# Nanobody substitutions against a Bacillaceae transcriptional activator

The target was a transcriptional activator from Bacillaceae.

Target sequence: MNQKQLVVRHRLRELMVAHDIPSVQELSRRTGIYYATLLNFYHNKFNTFNNRTIATLCEFFDCRIDELIYLDKKELCGA

Starting nanobody sequence: QVQLQESGGGLVQAGGSLRLSCTTSGFTSRIMILSWFRQAPGEEREFVGAIRVLVDRTDYADSVKGRFTISRDNAKNTFYLQMNSLKTEDTAVYYCAASRKLRSSITSEEAYDYWGQGTQVTVSS

Here is the predicted structure of the unmutated complex.
């Protein structure tokens, strides 16, 4: 059976490298998004996201939303 | 350090096909956008098409949609423009261009920091 779960993944690290942003702290400073919010995003620890945060990041990186976040399929696991 | 080099230009009869290649080298980080522009004699350089590398999305100028196709071969660091059903209006110098940054606007020359030297395409009737 295909017991796959769609999960949201991000390219924040890759976008930061492409745009010469050296740390989540600098990203927080530049965007005005709370450091803890960005850190949770960066480490895939978010259970929800604020649509403003997504919009602000897309505006900052001058990117499409699908360049910032995407759906991925993975197997369901007991972890 | 970064170099873009076009090849594959030449003379072709109207209705014919050509494939242009753009070989990329010297990039220390990922290219985010690859594009083709063209310039006919006495005209401004115009957007032909681009690929947004992260999402593998292509976009084309209306004048070439359905006739031109962009593709990549990552193993060869090569980016292609397949031109089919060529018209005399397609006669131009074709340039490849690259950006290491994401851009919401991809049709403007200012989006691209790296440019090739150009390759001539001539379509005879």
């Amino acid at each position: 059976m295909n017991q796959k779960q769609l999960v949201v993944r991000h390219r924040l690290r890759e976008l930061m490298v492409a745009h010469d942003i050296p740390s989540v702290q600098e990203l927080s400073r530049r965007t005005g998004i709370y450091y803890a919010t960005l850190l949770n995003f960066y480490h895939n620890k978010f259970n929800t996201f604020n649509n403003r945060t997504i919009a602000t990041l897309c505006e900052f990186f001058d990117c499409r939303i699908d360049e910032l976040i995407y759906l991925d399929k993975k197997e369901l696991c007991g972890a | 350090q970064v170099q873009l080099q076009e090849s594959g230009g030449g003379l072709v009869q109207a209705g014919g096909s050509l494939r242009l290649s753009c070989t990329t080298s010297g990039f220390t980080s990922r290219i985010m956008i690859l594009s083709w522009f063209r310039q006919a004699p006495g005209e401004e350089r115009e957007f032909v098409g681009a690929i947004r590398v992260l999402v593998d999305r292509t976009d084309y100028a209306d004048s070439v949609k359905g006739r031109f196709t962009i593709s990549r071969d990552n193993a060869k660091n090569t980016f292609y423009l397949q031109m089919n059903s060529l018209k005399t209006e397609d006669t131009a110098v074709y340039y490849c261009a690259a950006s290491r940054k994401l851009r919401s606007s991809i049709t403007s020359e200012e989006a691209y920091d790296y440019w090739g030297q150009g390759t001539q395409v001539t379509v005879s009737s």

All structures and outcomes described here were predicted by computation, and none was measured experimentally.

## Serine in place of Arg57

The first design put serine in place of Arg57, a CDR2 residue that lay against the target's similarly charged Arg64. It was predicted to bind more tightly than the start and became the best design so far. Ser57 formed a hydrogen bond with Arg64, and relief of charge repulsion probably explained the gain.

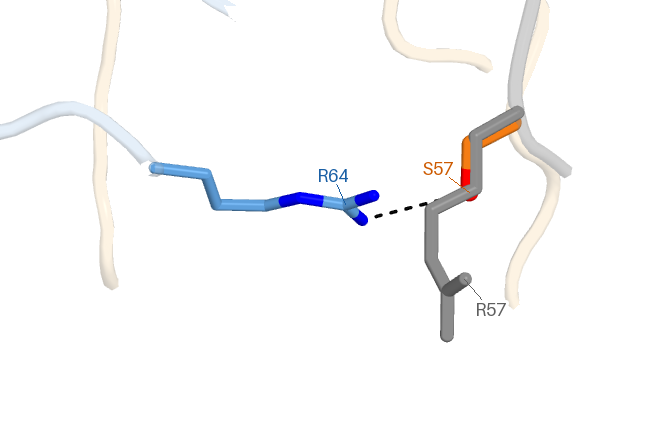
Serine (orange) in place of Arg57 (gray), with the target's Arg64 (blue). In every panel, a dashed line is a polar contact in that particular model; a bond that most other predictions lack is treated as absent in the text.

## Asparagine in place of Ser57

Asparagine was next tried in place of Ser57, the new hydrogen-bond partner of target Arg64. Computed binding was essentially unchanged, and serine stayed. Asn57 kept the bond and also rested against Arg64, an added contact that apparently mattered little.

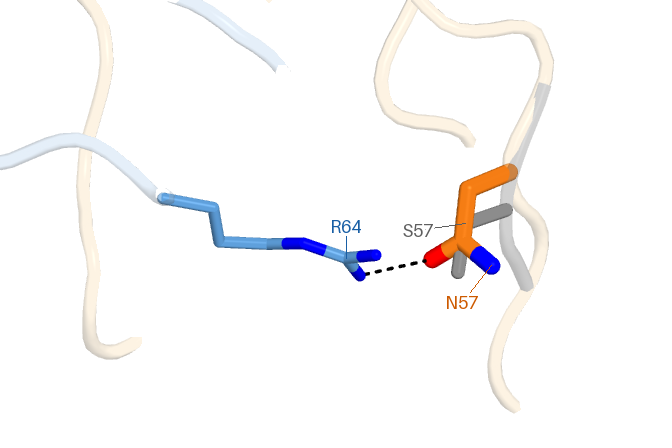
Asparagine in place of Ser57, with target Arg64.

## Lysine in place of Val55

Val55 in CDR2 touched Asp66 and Glu67 on a target helix. With lysine in its place, the design ranked far worse than the best so far and was set aside. No reliable binding arrangement emerged. Although lysine complements acidic residues in charge, its long side chain may not have fitted here.

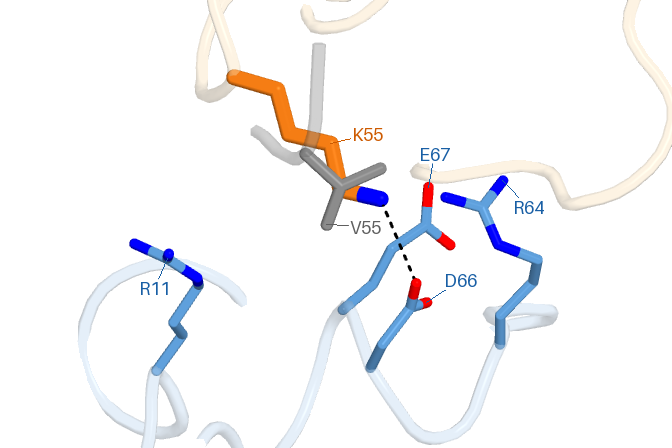
Lysine in place of Val55, with target Arg11, Arg64, Asp66 and Glu67.

## Tryptophan in place of Leu54

The neighbouring Leu54 sat against Arg11 in a target loop. Tryptophan in its place was predicted to weaken binding greatly, so leucine was retained. The nanobody could not be positioned with confidence, perhaps because the rigid indole ring needed more room than the site offered.

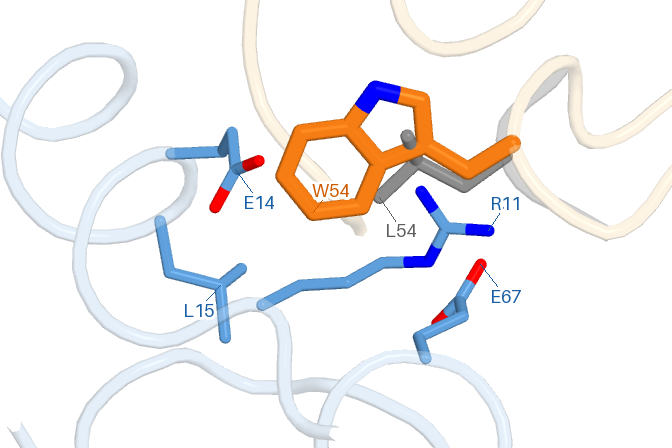
Tryptophan in place of Leu54, with target Arg11, Glu14, Leu15 and Glu67.

## Lysine in place of Arg52

Arg52 in CDR2 formed a salt bridge with the target's Glu67 and lay against its Arg64 despite their like charges. With lysine in place of Arg52, computed binding went down sharply, and the substitution was dropped. The modelled complex was too uncertain to interpret, but positive charge alone seemed unable to replace arginine's flat guanidinium group.

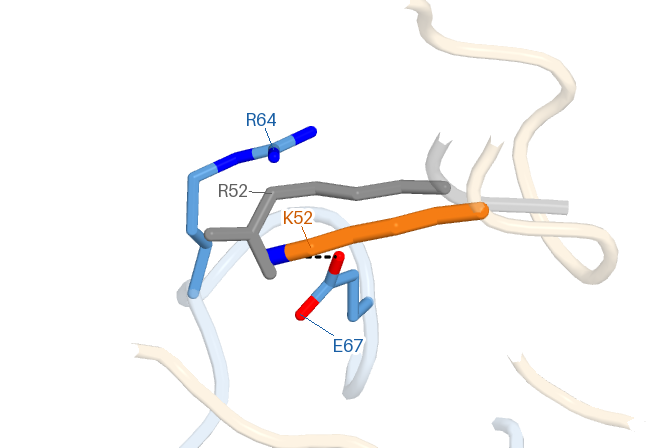
Lysine in place of Arg52, with target Arg64 and Glu67.

## Arginine in place of Ser104

In CDR3, arginine was put in place of Ser104, which touched the target loop residue Asp62 and hydrogen-bonded to it through both backbone and side chain. The modelled interaction got stronger, and Arg104 was carried forward alongside Ser57. It preserved the backbone bonds, formed a salt bridge with Asp62 and reached target Cys63. The charge pairing and wider contact probably outweighed the loss of serine's hydroxyl.

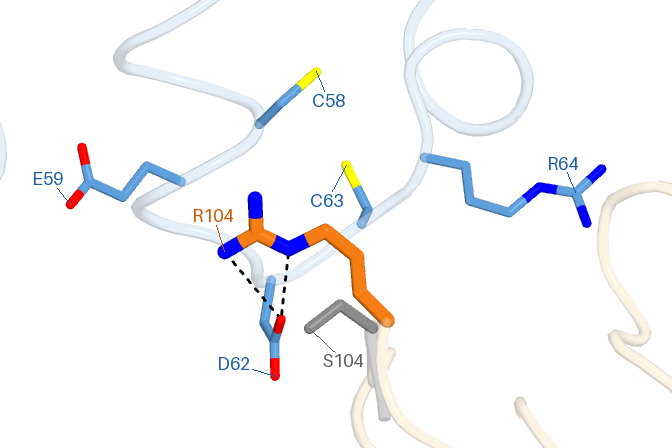
Arginine in place of Ser104, with target Cys58, Glu59, Asp62, Cys63 and Arg64.

## Tyrosine in place of Val55

The next design had tyrosine in place of Val55, which still contacted target Asp66 and Glu67. It was predicted to bind far more weakly than the best design so far, and valine remained. No dependable complex was obtained. As with lysine, the side chain may have been too large.

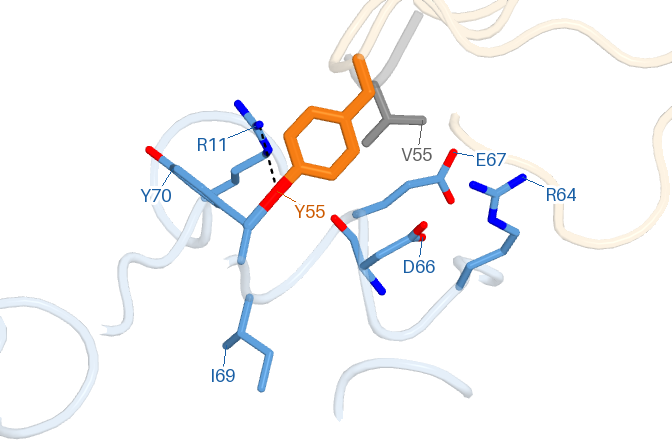
Tyrosine in place of Val55, with target residues including Asp66, Glu67, Ile69 and Tyr70.

## Tyrosine in place of Arg52

In the best design so far, Arg52 still lay against target Arg64, although its salt bridge to Glu67 was not evident. Tyrosine in its place ranked far worse and was not kept. The binding geometry was uncertain, but a flat, neutral ring appeared to be no substitute for the charged guanidinium group.

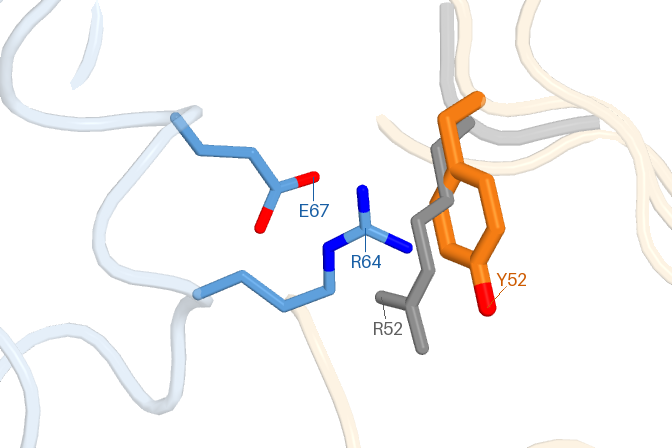
Tyrosine in place of Arg52, overlaid on the earlier design's pose, with target Arg64 and Glu67.

## Histidine in place of Arg103

Arg103 in CDR3 made a backbone-to-backbone hydrogen bond with target Asp62. Histidine in its place left computed binding about level, so arginine stayed. His103 kept that bond and added another to Asp62. The position probably contributed mainly through its backbone, which both residues could supply.

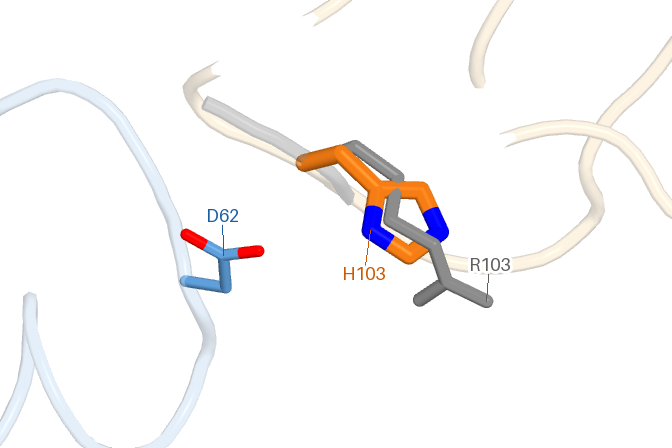
Histidine in place of Arg103, with target Asp62.

## Asparagine in place of Arg104

Asparagine was then put in place of Arg104, which paired with target Asp62 and touched Cys63. This substitution was predicted to weaken binding and was discarded. The backbone bonds survived, but the salt bridge and Cys63 contact disappeared, and the nanobody's Leu102 lost touch with target Glu67. These losses supported the inference that arginine's charge and reach were useful here.

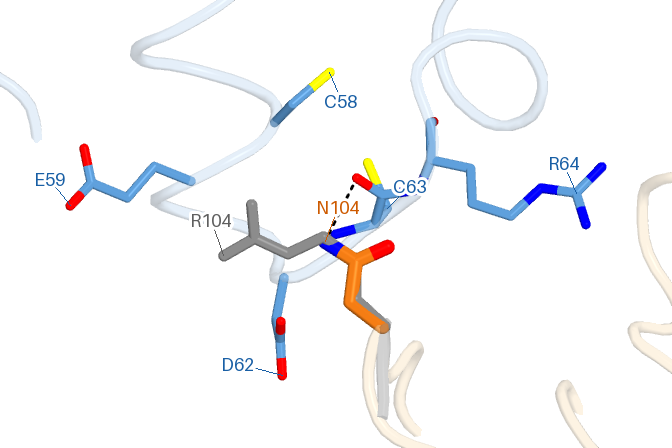
Asparagine in place of Arg104, with target Cys58, Glu59, Asp62, Cys63 and Arg64.

## Aspartate in place of Arg52

Aspartate in place of Arg52 reversed the charge lying against target Arg64. The modelled interaction got much weaker, and arginine was again retained. No trustworthy placement of the nanobody was found. Aspartate may have been too short to pair with Arg64, or repelled by target Glu67; like lysine and tyrosine, it lacked arginine's combination of shape and charge.

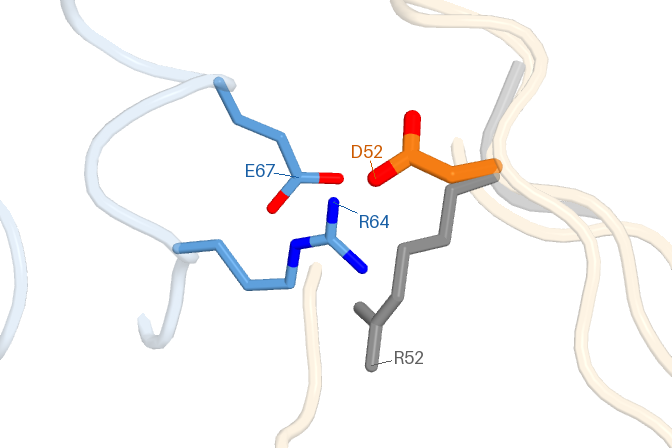
Aspartate in place of Arg52, overlaid on the earlier design's pose, with target Arg64 and Glu67.

## Aspartate in place of Met32

Met32 in CDR1 rested on Ala18 in a target helix. A design with aspartate in its place was predicted to bind much more weakly and was abandoned. Asp32 only grazed Ala18. Elsewhere, the nanobody's Leu102 lost its backbone hydrogen bond to target His19, although Leu54 gained contact with target Glu67. A short, charged side chain was probably a poor cover for alanine's nonpolar surface.

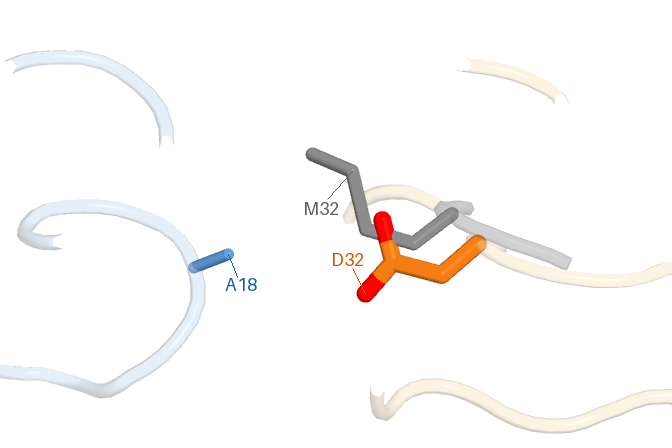
Aspartate in place of Met32, with target Ala18.

## Isoleucine in place of Leu102

Leu102 in CDR3 nestled against target Leu15, Cys63 and Glu67, with its backbone hydrogen-bonded to His19. Computed binding went down with isoleucine in its place, and leucine stayed. Ile102 touched target Leu15, Ala18 and Cys63, but lost Glu67 and the His19 bond.

Other nanobody contacts shifted too. Leu54 gained target Glu14 and Leu15, and Asp59 formed a salt bridge with target Arg64. Meanwhile Val55 parted from target Asp66, Lys101 parted from target His19, and Arg103 lost its backbone bond to target Asp62. The altered shape may have reseated the loops at a net cost.

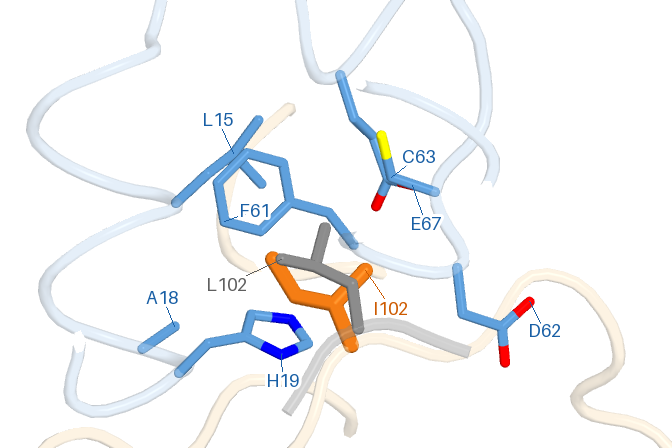
Isoleucine in place of Leu102, with target residues including Leu15, Ala18, His19 and Cys63.

## Threonine in place of Leu102

Threonine was also tried in place of Leu102, amid the same contacts with target Leu15, His19, Cys63 and Glu67. It was predicted to strengthen binding and joined Ser57 and Arg104 in the best design so far. Thr102 gave up Glu67 but still touched Leu15 and Cys63, and it hydrogen-bonded to His19 and the backbone of target Phe61. The nanobody's Leu54 also gained target Glu14 and Leu15. Since threonine branches as isoleucine does, its hydroxyl and smaller size were the likelier advantages.

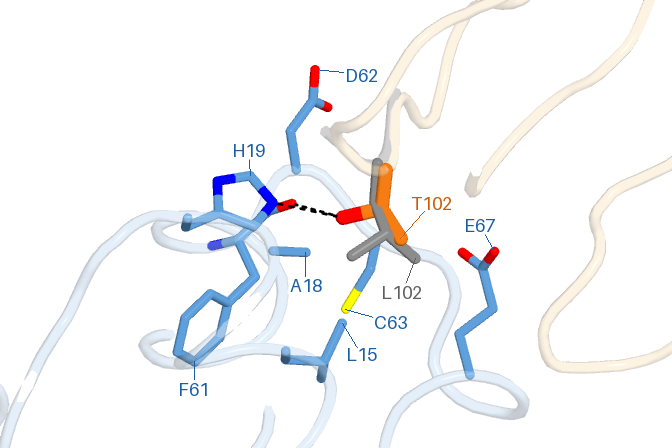
Threonine in place of Leu102, with target residues including Leu15, His19, Phe61 and Cys63.

## Tyrosine in place of Ser105

Ser105 in CDR3 had no persistent contact with the target. Tyrosine in its place ranked about the same and was not adopted. The ring found no lasting partner either, which probably explained the tolerance, although the hydrogen bond from the nanobody's Ser57 to target Arg64 was lost.

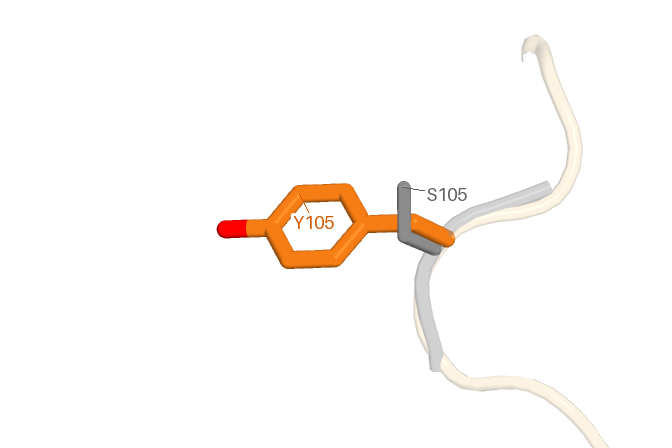
Tyrosine in place of Ser105, with no target residue near enough to draw.

## Asparagine in place of Ser57, alongside Thr102 and Arg104

Asparagine was again put in place of Ser57, still hydrogen-bonded to target Arg64, now with both CDR3 substitutions present. The modelled interaction hardly changed, and serine was kept. Asn57 also bonded to Arg64, suggesting that either small polar residue could serve.

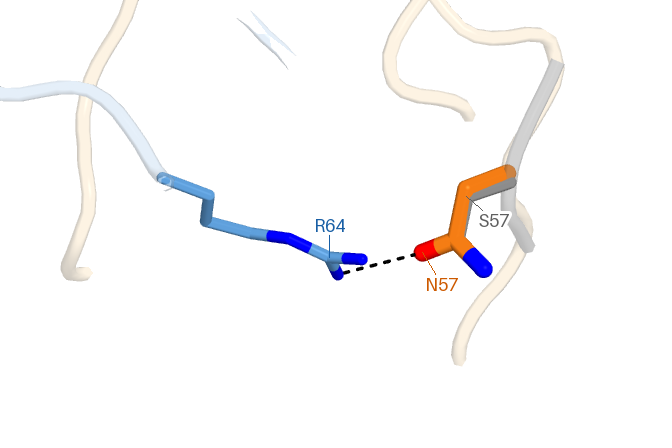
Asparagine in place of Ser57, beside target Arg64.

## Aspartate in place of Ser57

Aspartate in place of Ser57 gave target Arg64 an oppositely charged neighbour instead of a neutral hydrogen-bond partner. The design was predicted to bind about as tightly as the best so far, which therefore kept serine. Asp57 formed a salt bridge with Arg64, whose benefit may have been offset by the cost of stripping water from the charges.

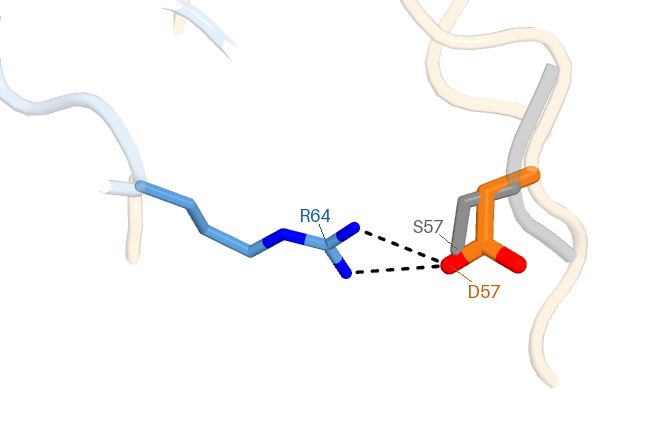
Aspartate in place of Ser57, with target Arg64.

## The final design and the target's preferences

The best design overall carried serine in place of Arg57, threonine in place of Leu102 and arginine in place of Ser104. It ranked far better than the start, and its interface was predicted with confidence.

Final nanobody sequence: QVQLQESGGGLVQAGGSLRLSCTTSGFTSRIMILSWFRQAPGEEREFVGAIRVLVDSTDYADSVKGRFTISRDNAKNTFYLQMNSLKTEDTAVYYCAASRKTRRSITSEEAYDYWGQGTQVTVSS

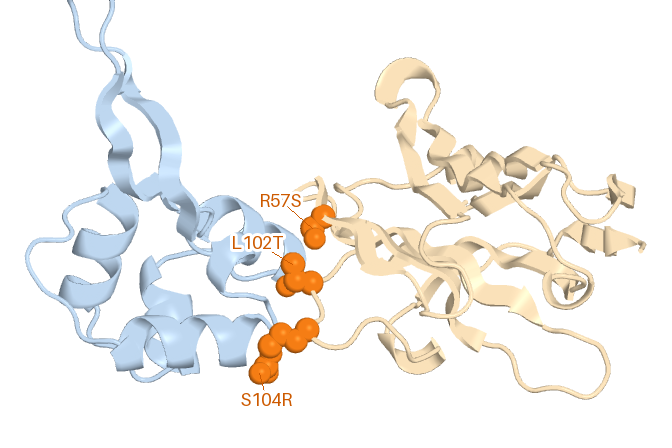
The final complex, with the target pale blue, the nanobody pale orange and the substituted side chains as orange spheres.

In CDR3, the predictions favored threonine at 102, a small side chain able to touch target Leu15 and Cys63 while hydrogen-bonding to His19 and Phe61. They also favored backbone bonds from positions 103 and 104 to target Asp62, reinforced by a long, positive side chain at 104. Position 105 tolerated added bulk.

In CDR1 and CDR2, they favored nonpolar Met32 on target Ala18, Arg52 beside target Arg64 and Glu67, aliphatic Leu54 against target Arg11, Glu14 and Leu15, and compact Val55 against target Asp66 and Glu67. Serine, asparagine and aspartate served about equally at 57. The nanobody's Asp59 and Lys101 contacted target Arg64 and His19, respectively, but were never varied.

The predictions argued against arginine at 57, large side chains at 54 and 55, aspartate at 32, isoleucine at 102, asparagine at 104 and every replacement tried for Arg52. A nearby opposite charge on the target was not enough to make a charged substitution favorable; size and shape appeared to matter as well.